Designing an antibody against an HPF/RaiA family protein

How does an antibody hold a surface where oily side chains, charged groups and exposed backbone lie side by side? Covering the oily parts is favorable, but each polar group taken from water needs a new partner. That is the problem posed by this site, a helix with neighboring loops and a strand on a bacterial HPF/RaiA family ribosome-associated protein.

The target sequence is MQSPLQVDFHGLDPSPAVSYRIERGISHLEKLFPRIIDARVVVEKSHRHQRKGMPYRVRIELNVPGERLVVGREPGLDPAHADVYVAIRDAFAAMERILQDYSRKMRGKVKAHASPVAVGEIARLFPYEGYGFLLTDDQREVYFDANAVLNGNFDHLEVGVRVKFCEELGEKGPQASTVYA

The starting antibody Fv is VH: DVQLQESGPSLVKPSQTLSLTCSVTGDSIRDIPVSWIRKFPGNRLEYMGYVFHRGLTSYNPSLKSRISITRDTSKNQYYLDLNSVTTEDTATYYCANFFQQYWGQGTLVTVSA VL: DIVLTQSPATLSVTPGNSVSLSCRASQSVGKDLHWYQQKSHESPRLLIKAASTLASGIPSRFSGSGSGTDFTLSINSVETEDFGMYFCQQDKTDNSTFGGGTKLEIK

Predicted structure:
């Protein structure tokens, strides 16, 4: 199942070629790390330089189990980024390095304490209070907050629906850090 | 190879919503972006918009108040909804993959009272 | 909107001769210009993508050239199967547009 992608353009018109290159970049990252939850990419052309060949900034934001990974937080000064495709290539290369580091850290945590993506069934919902509980196949209840549900889909959940989630140990016991709806 | 096929009503009354389905089959195609294009009487082609399987959409600005392009990734189906149609929306409607290498056969939709 | 003007509107040719079809954009589209063939009662068929790249399965008698605002589709030694409509399309931005078409017909 491919992760959701949002692409935003600031200071330039949306382009199908740019959007496709970004989608292929996300697909490449997903092949290397299948547990990407969702992605947002922002392509920006700054007006501050007011000259031809202004650098593009490409920001990539990935939600992964337990973290949000970001590259391109600040405007770059690389003149090669006057070419939007070079800026995209470099941003994805930077994110690939961050994902490789994240993946190594996750393997170390798995050897010590694992928190894999799991499947559960919605067991209880408290819509007005904004939380609910998942039931795992081994009959454990796992708490989740409405804010843990991706894309604001908490209000569309029903008891009995199967969902994927990331489990963590909180102060009050097991909880879901992310629920994929 | 990829195959696309449009389906839906051939006759729609003015002010109604035109709803079409594009079904995609073939090898290694589960996640292709799909475009909708229509051809009016008189051989004029109009690009309507696209949807990526990951949910990214884009619409022709002249249609953006009336159009919705969606997908169901579990069925490999893509949908076109065009609201508030008039006789000027009479056309042959095509779905195609994002690079338009593969086109559906097209479906003629007539809008008349 | 970027307007694509195709000329001529109709081109009559004897099979075996070579022809060139023109597409002019109202503003630069770089190389983001594509060519399609459509025969009667058929769906469009991609011939040339990105101004000059021959699409898979298209005979080598077809070729494309140009960039910016002026583009040409060339057909060397027209065959009887080549008669039909030809369209250009630009997709430099998400607001993609098509030209009005050139009808290639037998002389």
């Amino acid at each position: 199942m491919q992760s959701p992608l949002q692409v935003d353009f600031h200071g330039l018109d949306p382009s199908p070629a740019v959007s496709y290159r970004i989608e292929r970049g996300i697909s490449h990252l997903e092949k290397l790390f299948p547990r990407i939850i969702d992605a947002r990419v922002v392509v920006e052309k700054s007006h501050r330089h007011q000259r031809k060949g202004m650098p593009y900034r490409v920001r990539i934001e990935l939600n992964v189990p337990g973290e949000r990974l970001v590259v391109g937080r600040e405007p770059g000064l690389d003149p090669a980024h006057a070419d939007v495709y070079v800026a995209i290539r470099d941003a994805f290369a930077a994110m690939e390095r961050i994902l490789q580091d994240y993946s190594r850290k996750m393997r170390g945590k798995v050897k010590a304490h694992a928190s894999p993506v799991a499947v559960g069934e919605i067991a209880r919902l408290f819509p007005y209070e904004g939380y609910g509980f998942l039931l795992t196949d081994d009959q454990r209840e796992v708490y989740f907050d409405a804010n843990a549900v991706l894309n604001g889909n908490f209000d569309h959940l029903e008891v009995g629906v199967r969902v994927k989630f990331c489990e963590e140990l909180g102060e009050k016991g097991p909880q879901a850090s992310t629920v994929y709806a | 190879d990829v195959q696309l096929q449009e389906s839906g009503p051939s006759l729609v009354k003015p002010s109604q919503t035109l709803s079409l389905t594009c079904s995609v089959t073939g090898d290694s195609i589960r996640d292709i972006p799909v475009s909708w294009i229509r051809k009016f009487p008189g051989n004029r082609l109009e690009y309507m918009g696209y949807v990526f399987h990951r949910g990214l959409t884009s619409y022709n600005p002249s249609l953006k108040s009336r159009i919705s392009i969606t997908r169901d990734t579990s069925k490999n189906q893509y949908y076109l909804d065009l609201n508030s149609v008039t006789t000027e929306d009479t056309a042959t409607y095509y779905c195609a993959n994002f690079f338009q290498q593969y086109w559906g056969q097209g479906t003629l939709v007539t809008v008349s009272a | 909107d970027i307007v694509l003007t195709q000329s001529p509107a109709t081109l009559s040719v004897t099979p075996g001769n070579s022809v060139s079809l023109s597409c002019r954009a109202s503003q630069s589209v770089g190389k983001d210009l594509h060519w399609y063939q459509q025969k009667s009662h058929e769906s469009p068929r991609l011939l040339i993508k990105a101004a000059s790249t021959l699409a898979s399965g298209i005979p080598s008698r077809f070729s494309g050239s140009g960039s910016g605002t002026d583009f040409t589709l060339s057909i060397n030694s027209v065959e009887t199967e080549d008669f039909g409509m030809y369209f250009c399309q630009q997709d430099k931005t998400d607001n993609s547009t098509f030209g009005g078409g050139t009808k290639l017909e037998i002389k």

All structures and outcomes here are computed predictions, untested by experiment. HC and LC mark the antibody's heavy and light chains, each numbered sequentially, and residues without a chain label belong to the target. Each round mutates the best design so far, which changes only when a variant beats it.

Would HC H53N, HC F98Q and LC D94M strengthen the antibody's grip?

Result: No, the predicted grip is far weaker. Beforehand, HC His53 in CDR-H2 hydrogen-bonds to Gln2, HC Phe98 in CDR-H3 rests against Pro16 and Tyr20, and LC Asp94 in CDR-L3 makes a backbone hydrogen bond with Pro14. The variant has no reliable placement, and we cannot single out a cause.

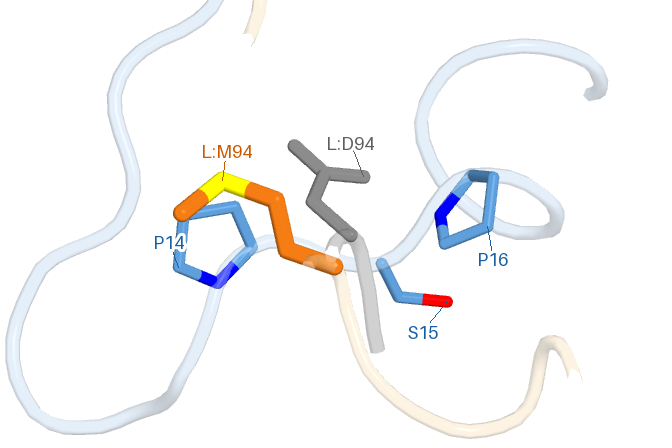
LC D94M overlaid on the earlier pose near Pro14, Ser15 and Pro16, with the old side chain gray, the new one orange and the target blue. In every panel, a dashed line is a polar contact in that particular model; the text follows the consensus of the predictions, so the two can differ.

True or false: HC D31G with HC R54L strengthens binding.

Result: True, predicted binding improves, and both mutations stay. HC Arg54 in CDR-H2 formed salt bridges with Glu23 and Glu30. Leucine gives these up, lies against Met1, Leu5, Glu23 and Ile26, and hydrogen-bonds through its backbone to Leu5 and Glu23. In CDR-H1, HC Gly31 loses aspartate's bond to Gln2, while HC His53 trades Gln2 for a backbone bond to Glu23. Covering the oily patch may be worth more than exposed salt bridges, though the two mutations share the credit.

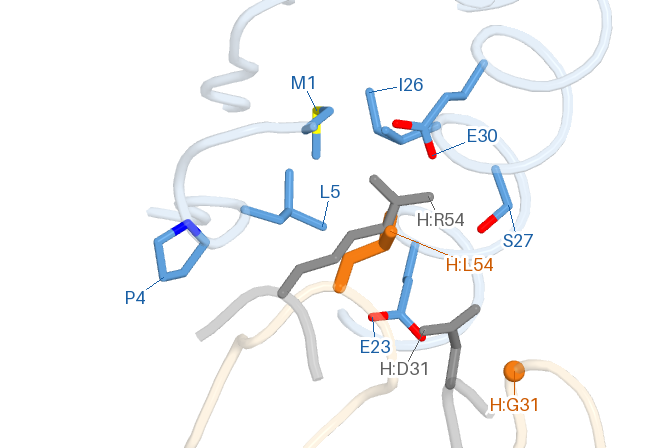
HC R54L and HC D31G, with Met1, Leu5, Glu23, Ile26 and Glu30.

Which way does binding move with HC F52L, HC L54F and HC F98L?

Result: Sharply downward, in the prediction. HC Phe52 in CDR-H2 had covered Ser19, Tyr20 and Glu23 on the helix. This variant removes that ring and the one at HC 98 while enlarging HC 54, and no dependable pose emerges.

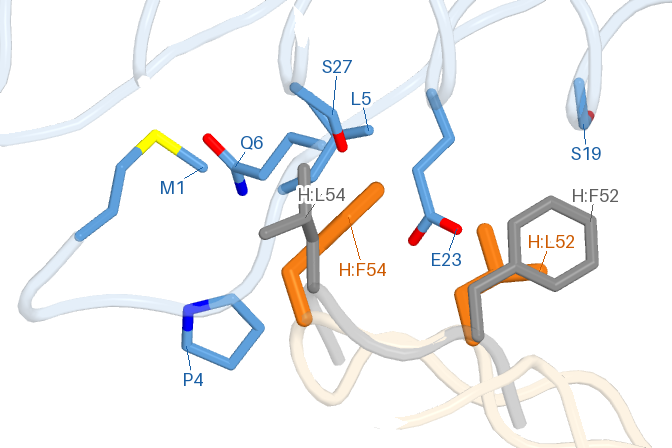
HC L54F and HC F52L overlaid on the earlier pose near Leu5, Ser19 and Glu23.

Would LC G30N tighten the grip?

Result: Yes, modelled binding strengthens, and the mutation is kept. Neither glycine nor asparagine at this CDR-L1 position touches the target consistently, so contacts do not explain the gain.

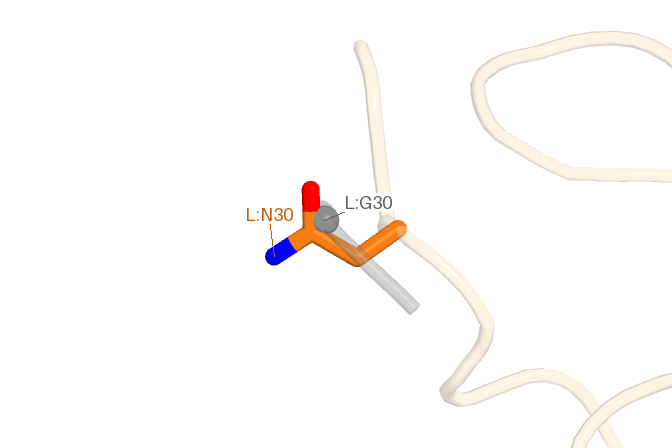
LC G30N, with no target residue close enough to draw.

True or false: HC L54I strengthens binding.

Result: False; predicted binding gets much weaker. The leucine fitted among Met1, Leu5, Glu23 and Ile26, yet its isomer leaves the pose uncertain. Isoleucine branches right beside the backbone, which may disturb the backbone hydrogen bonds made here. Being equally oily is apparently not enough.

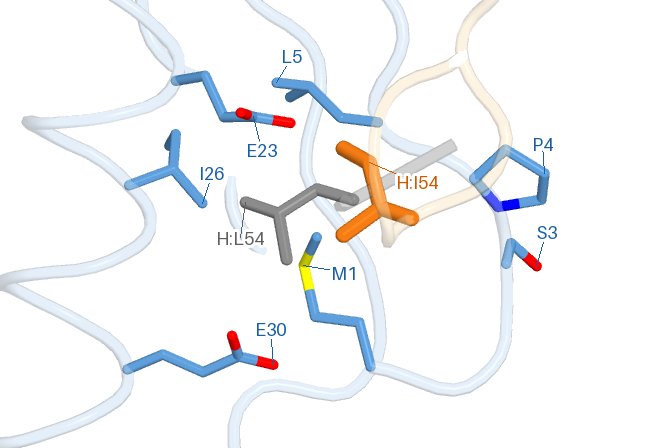
HC L54I overlaid on the earlier pose near Leu5, Glu23 and Ile26.

In which direction do HC F52W and LC D94G shift binding?

Result: Downward: computed binding deteriorates greatly, with no settled pose. Tryptophan may crowd the helix where HC Phe52 lay, or glycine may loosen the LC backbone that bonded to Pro14.

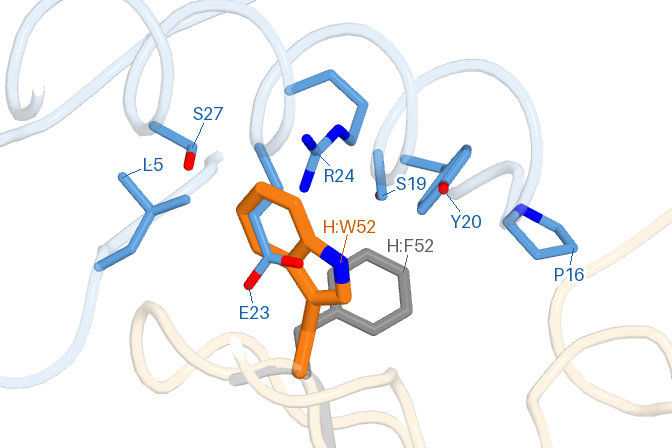
HC F52W overlaid on the earlier pose near Ser19, Tyr20 and Glu23.

Would HC L54H and HC L56W strengthen the hold?

Result: No, it is expected to weaken greatly. These CDR-H2 leucines covered the patch around Leu5 and the strand residue Val7, respectively. With a polar ring at one and a bulky ring at the other, the antibody cannot be placed reliably.

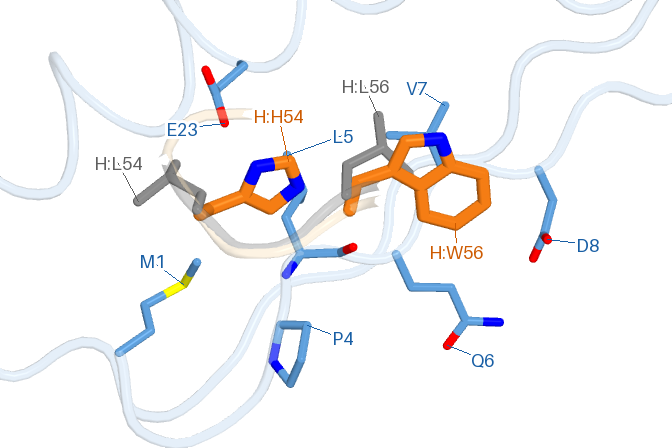
HC L54H and HC L56W overlaid on the earlier pose near Leu5, Val7 and Glu23.

True or false: HC F52Q with HC F99G improves binding.

Result: False; modelled binding falls steeply, and the pose becomes doubtful. HC Phe52 and HC Phe99, in CDR-H3, both leaned on Tyr20. A flexible amide and a glycine probably cannot replace their broad nonpolar faces.

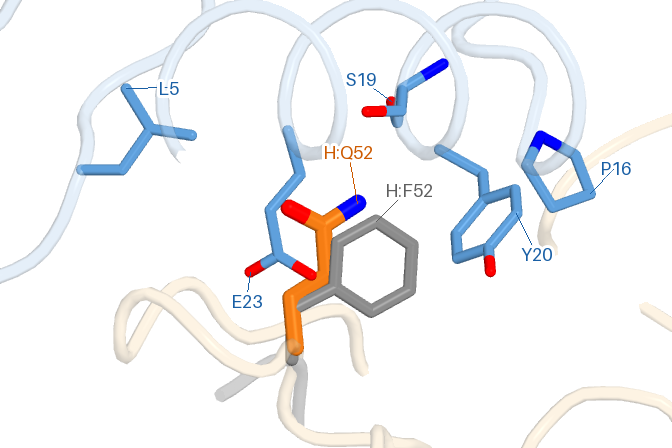
HC F52Q overlaid on the earlier pose near Ser19, Tyr20 and Glu23.

Which way does binding go with HC Y50H, HC F99W and LC K92R?

Result: Far downward, as predicted without any trustworthy pose. HC Tyr50 in CDR-H2 grazed Pro16 and Ser19, LC Lys92 in CDR-L3 brushed Ser15 and Pro16, and HC Phe99 met Tyr20. Each replacement resembles the original, but together they may misfit the start of the helix.

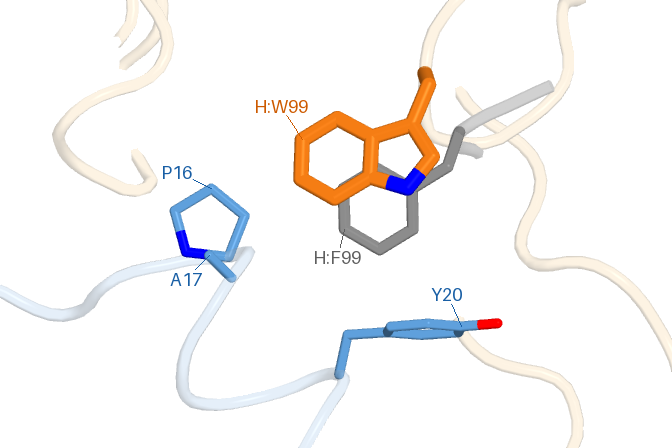
HC F99W, with Pro16, Ala17 and Tyr20.

Would HC I32G and HC Q100G strengthen the grip?

Result: Yes, predicted binding strengthens, and both carry forward. These CDR-H1 and CDR-H3 positions make no lasting target contact before or after. Glycine might let the loops settle differently, but the contacts offer no explanation.

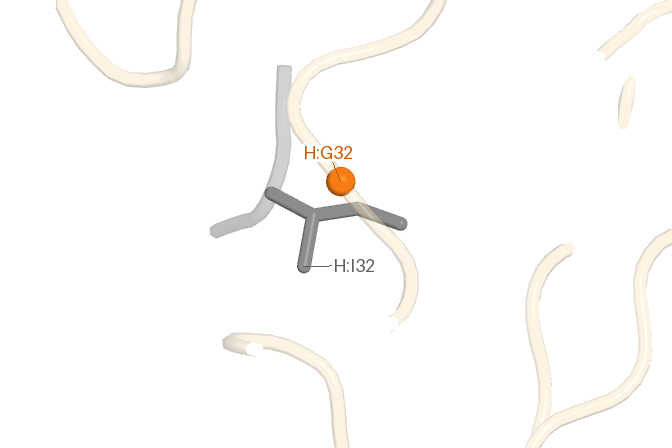
HC I32G, with the old antibody overlaid on the new pose and no target residue close enough to draw.

True or false: HC L54H alone strengthens binding.

Result: False; computed binding gets much weaker. Histidine keeps leucine's contacts and adds hydrogen bonds to Glu23 and Glu30, while HC Phe98 loses Tyr20. The contacts do not readily explain so large a drop. Perhaps the new bonds fail to repay the cost of taking a polar ring out of water.

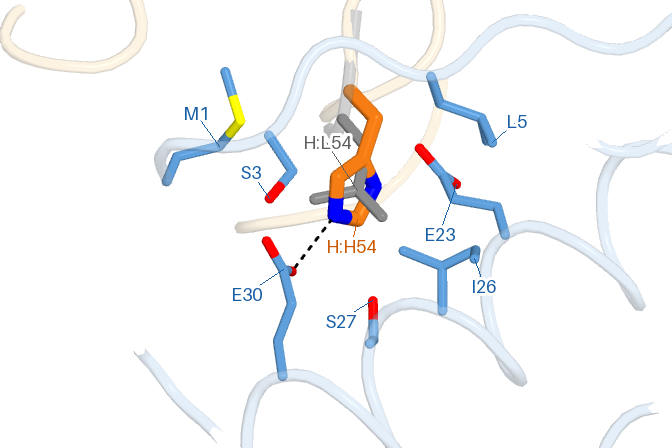
HC L54H, with Leu5, Glu23, Ile26 and Glu30.

In which direction does HC G55T move binding?

Result: Downward: predicted binding deteriorates badly. HC Gly55 only skimmed Pro4 and Glu23, yet threonine leaves no reliable pose. Glycine allows backbone angles that threonine resists, and CDR-H2 may need them to position the leucines on either side.

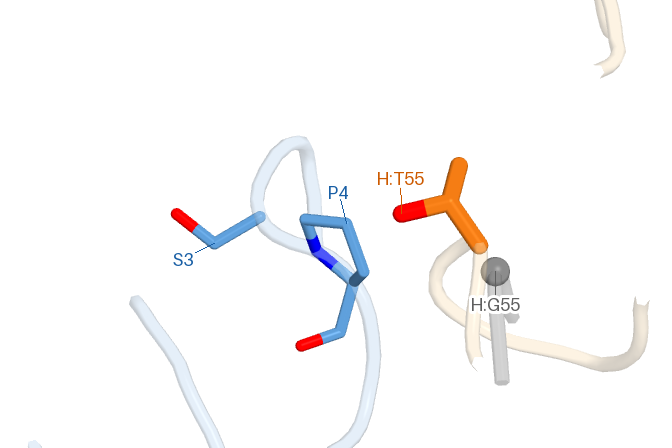
HC G55T overlaid on the earlier pose near Ser3 and Pro4.

Would HC F98L, HC G100Q and LC D91S tighten the hold?

Result: Yes, modelled binding strengthens, and this becomes the best design so far. HC Leu98 gives up the ring's contacts with Pro16 and Tyr20, while HC Phe99 now reaches Pro16. HC Pro33 and HC Tyr50 lose packing on Tyr20 and Pro16, respectively. The restored HC Gln100 makes no steady contact, and LC Ser91 in CDR-L3 grazes Pro16 as aspartate did. The gain has no isolated cause, but the ring at HC 98 is dispensable in this setting.

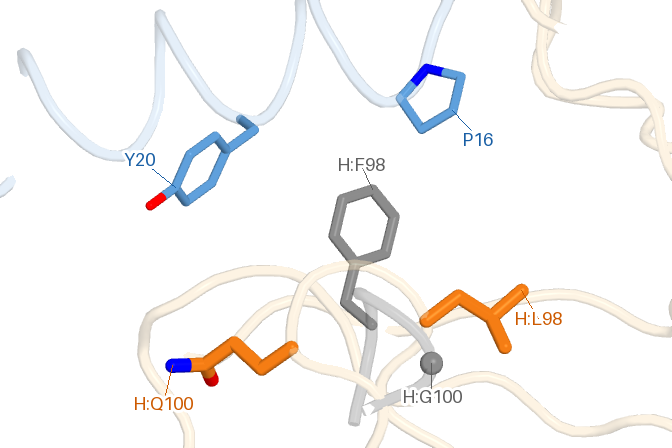
HC F98L and HC G100Q, with Pro16 and Tyr20.

True or false: HC Y50L improves binding.

Result: False; binding is expected to be far weaker. Tyrosine lightly touched Pro16 and Ser19, and leucine brushes only Pro16. That small difference hardly explains the loss, so the ring may also support the antibody's own loops.

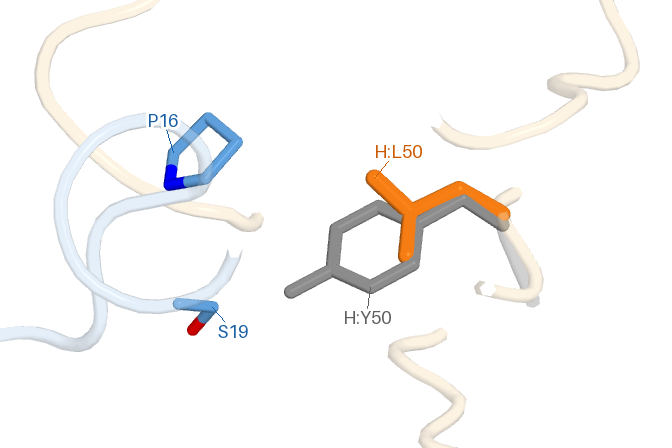
HC Y50L, with Pro16 and Ser19.

Which way do HC L54I and LC D94I take binding?

Result: Steeply downward in the model, with no dependable pose. Both positions made backbone hydrogen bonds, HC 54 with Leu5 and Glu23 and LC 94 with Pro14. HC L54I was harmful alone earlier, so we learn little about LC D94I.

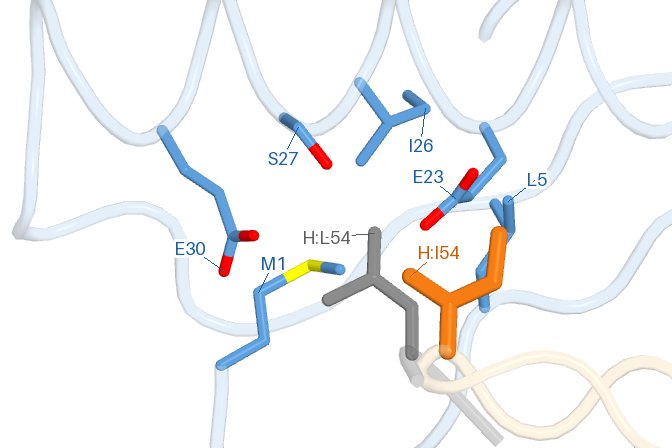
HC L54I, with Leu5, Glu23 and Ile26.

Would HC F52K, HC H53Y and LC D94W strengthen the grip?

Result: No, the predicted grip weakens greatly. The original residues covered the helix, bonded to Glu23, and held Pro14 and Ser15, respectively. Lysine could in principle pair with Glu23, but the variant finds no convincing placement, and the cause remains unresolved.

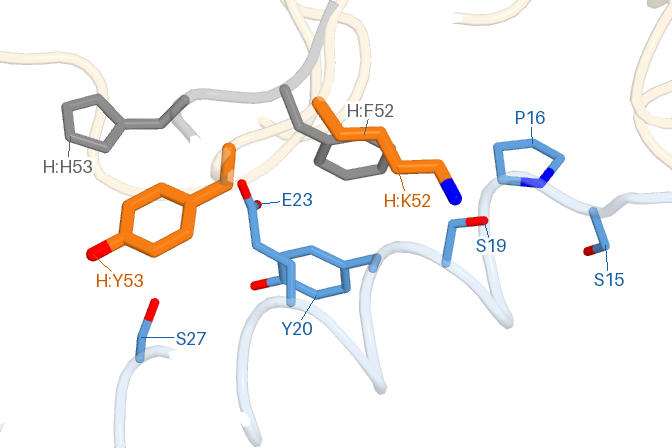
HC F52K and HC H53Y overlaid on the earlier pose near Ser19, Tyr20 and Glu23.

The best design overall carries HC D31G, I32G, R54L and F98L with LC G30N and D91S. It is predicted to bind far better than the start, with a confidently modelled interface.

Its sequence is VH: DVQLQESGPSLVKPSQTLSLTCSVTGDSIRGGPVSWIRKFPGNRLEYMGYVFHLGLTSYNPSLKSRISITRDTSKNQYYLDLNSVTTEDTATYYCANLFQQYWGQGTLVTVSA VL: DIVLTQSPATLSVTPGNSVSLSCRASQSVNKDLHWYQQKSHESPRLLIKAASTLASGIPSRFSGSGSGTDFTLSINSVETEDFGMYFCQQSKTDNSTFGGGTKLEIK

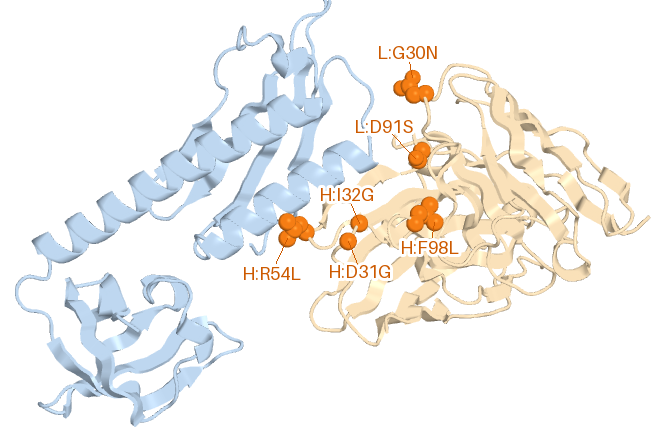
The final complex, with the target pale blue, the antibody pale orange and side chains that differ from the start as orange spheres.

What, then, does this target want? The predictions favor a CDR-H2 with leucine at HC 54 against Leu5 and Ile26, glycine at HC 55, and leucine at HC 56 on Val7. Backbone hydrogen bonds tie HC 54 to Leu5, and both HC 53 and HC 54 to Glu23. Phenylalanines at HC 52 and HC 99 cover the helix around Tyr20, with tyrosine retained at HC 50. LC Thr93 and LC Asp94 hold the loop from Asp13 to Ser15.

The predictions argue against isoleucine or histidine at HC 54, threonine at HC 55 and leucine at HC 50. Every variant altering HC Phe52, HC Leu56, HC Phe99 or LC Asp94 also fares poorly, though always alongside other mutations, so that warning is less certain. Overall they favor closely fitted nonpolar side chains and backbone pairing over added bulk or extra side-chain bonds to the glutamates.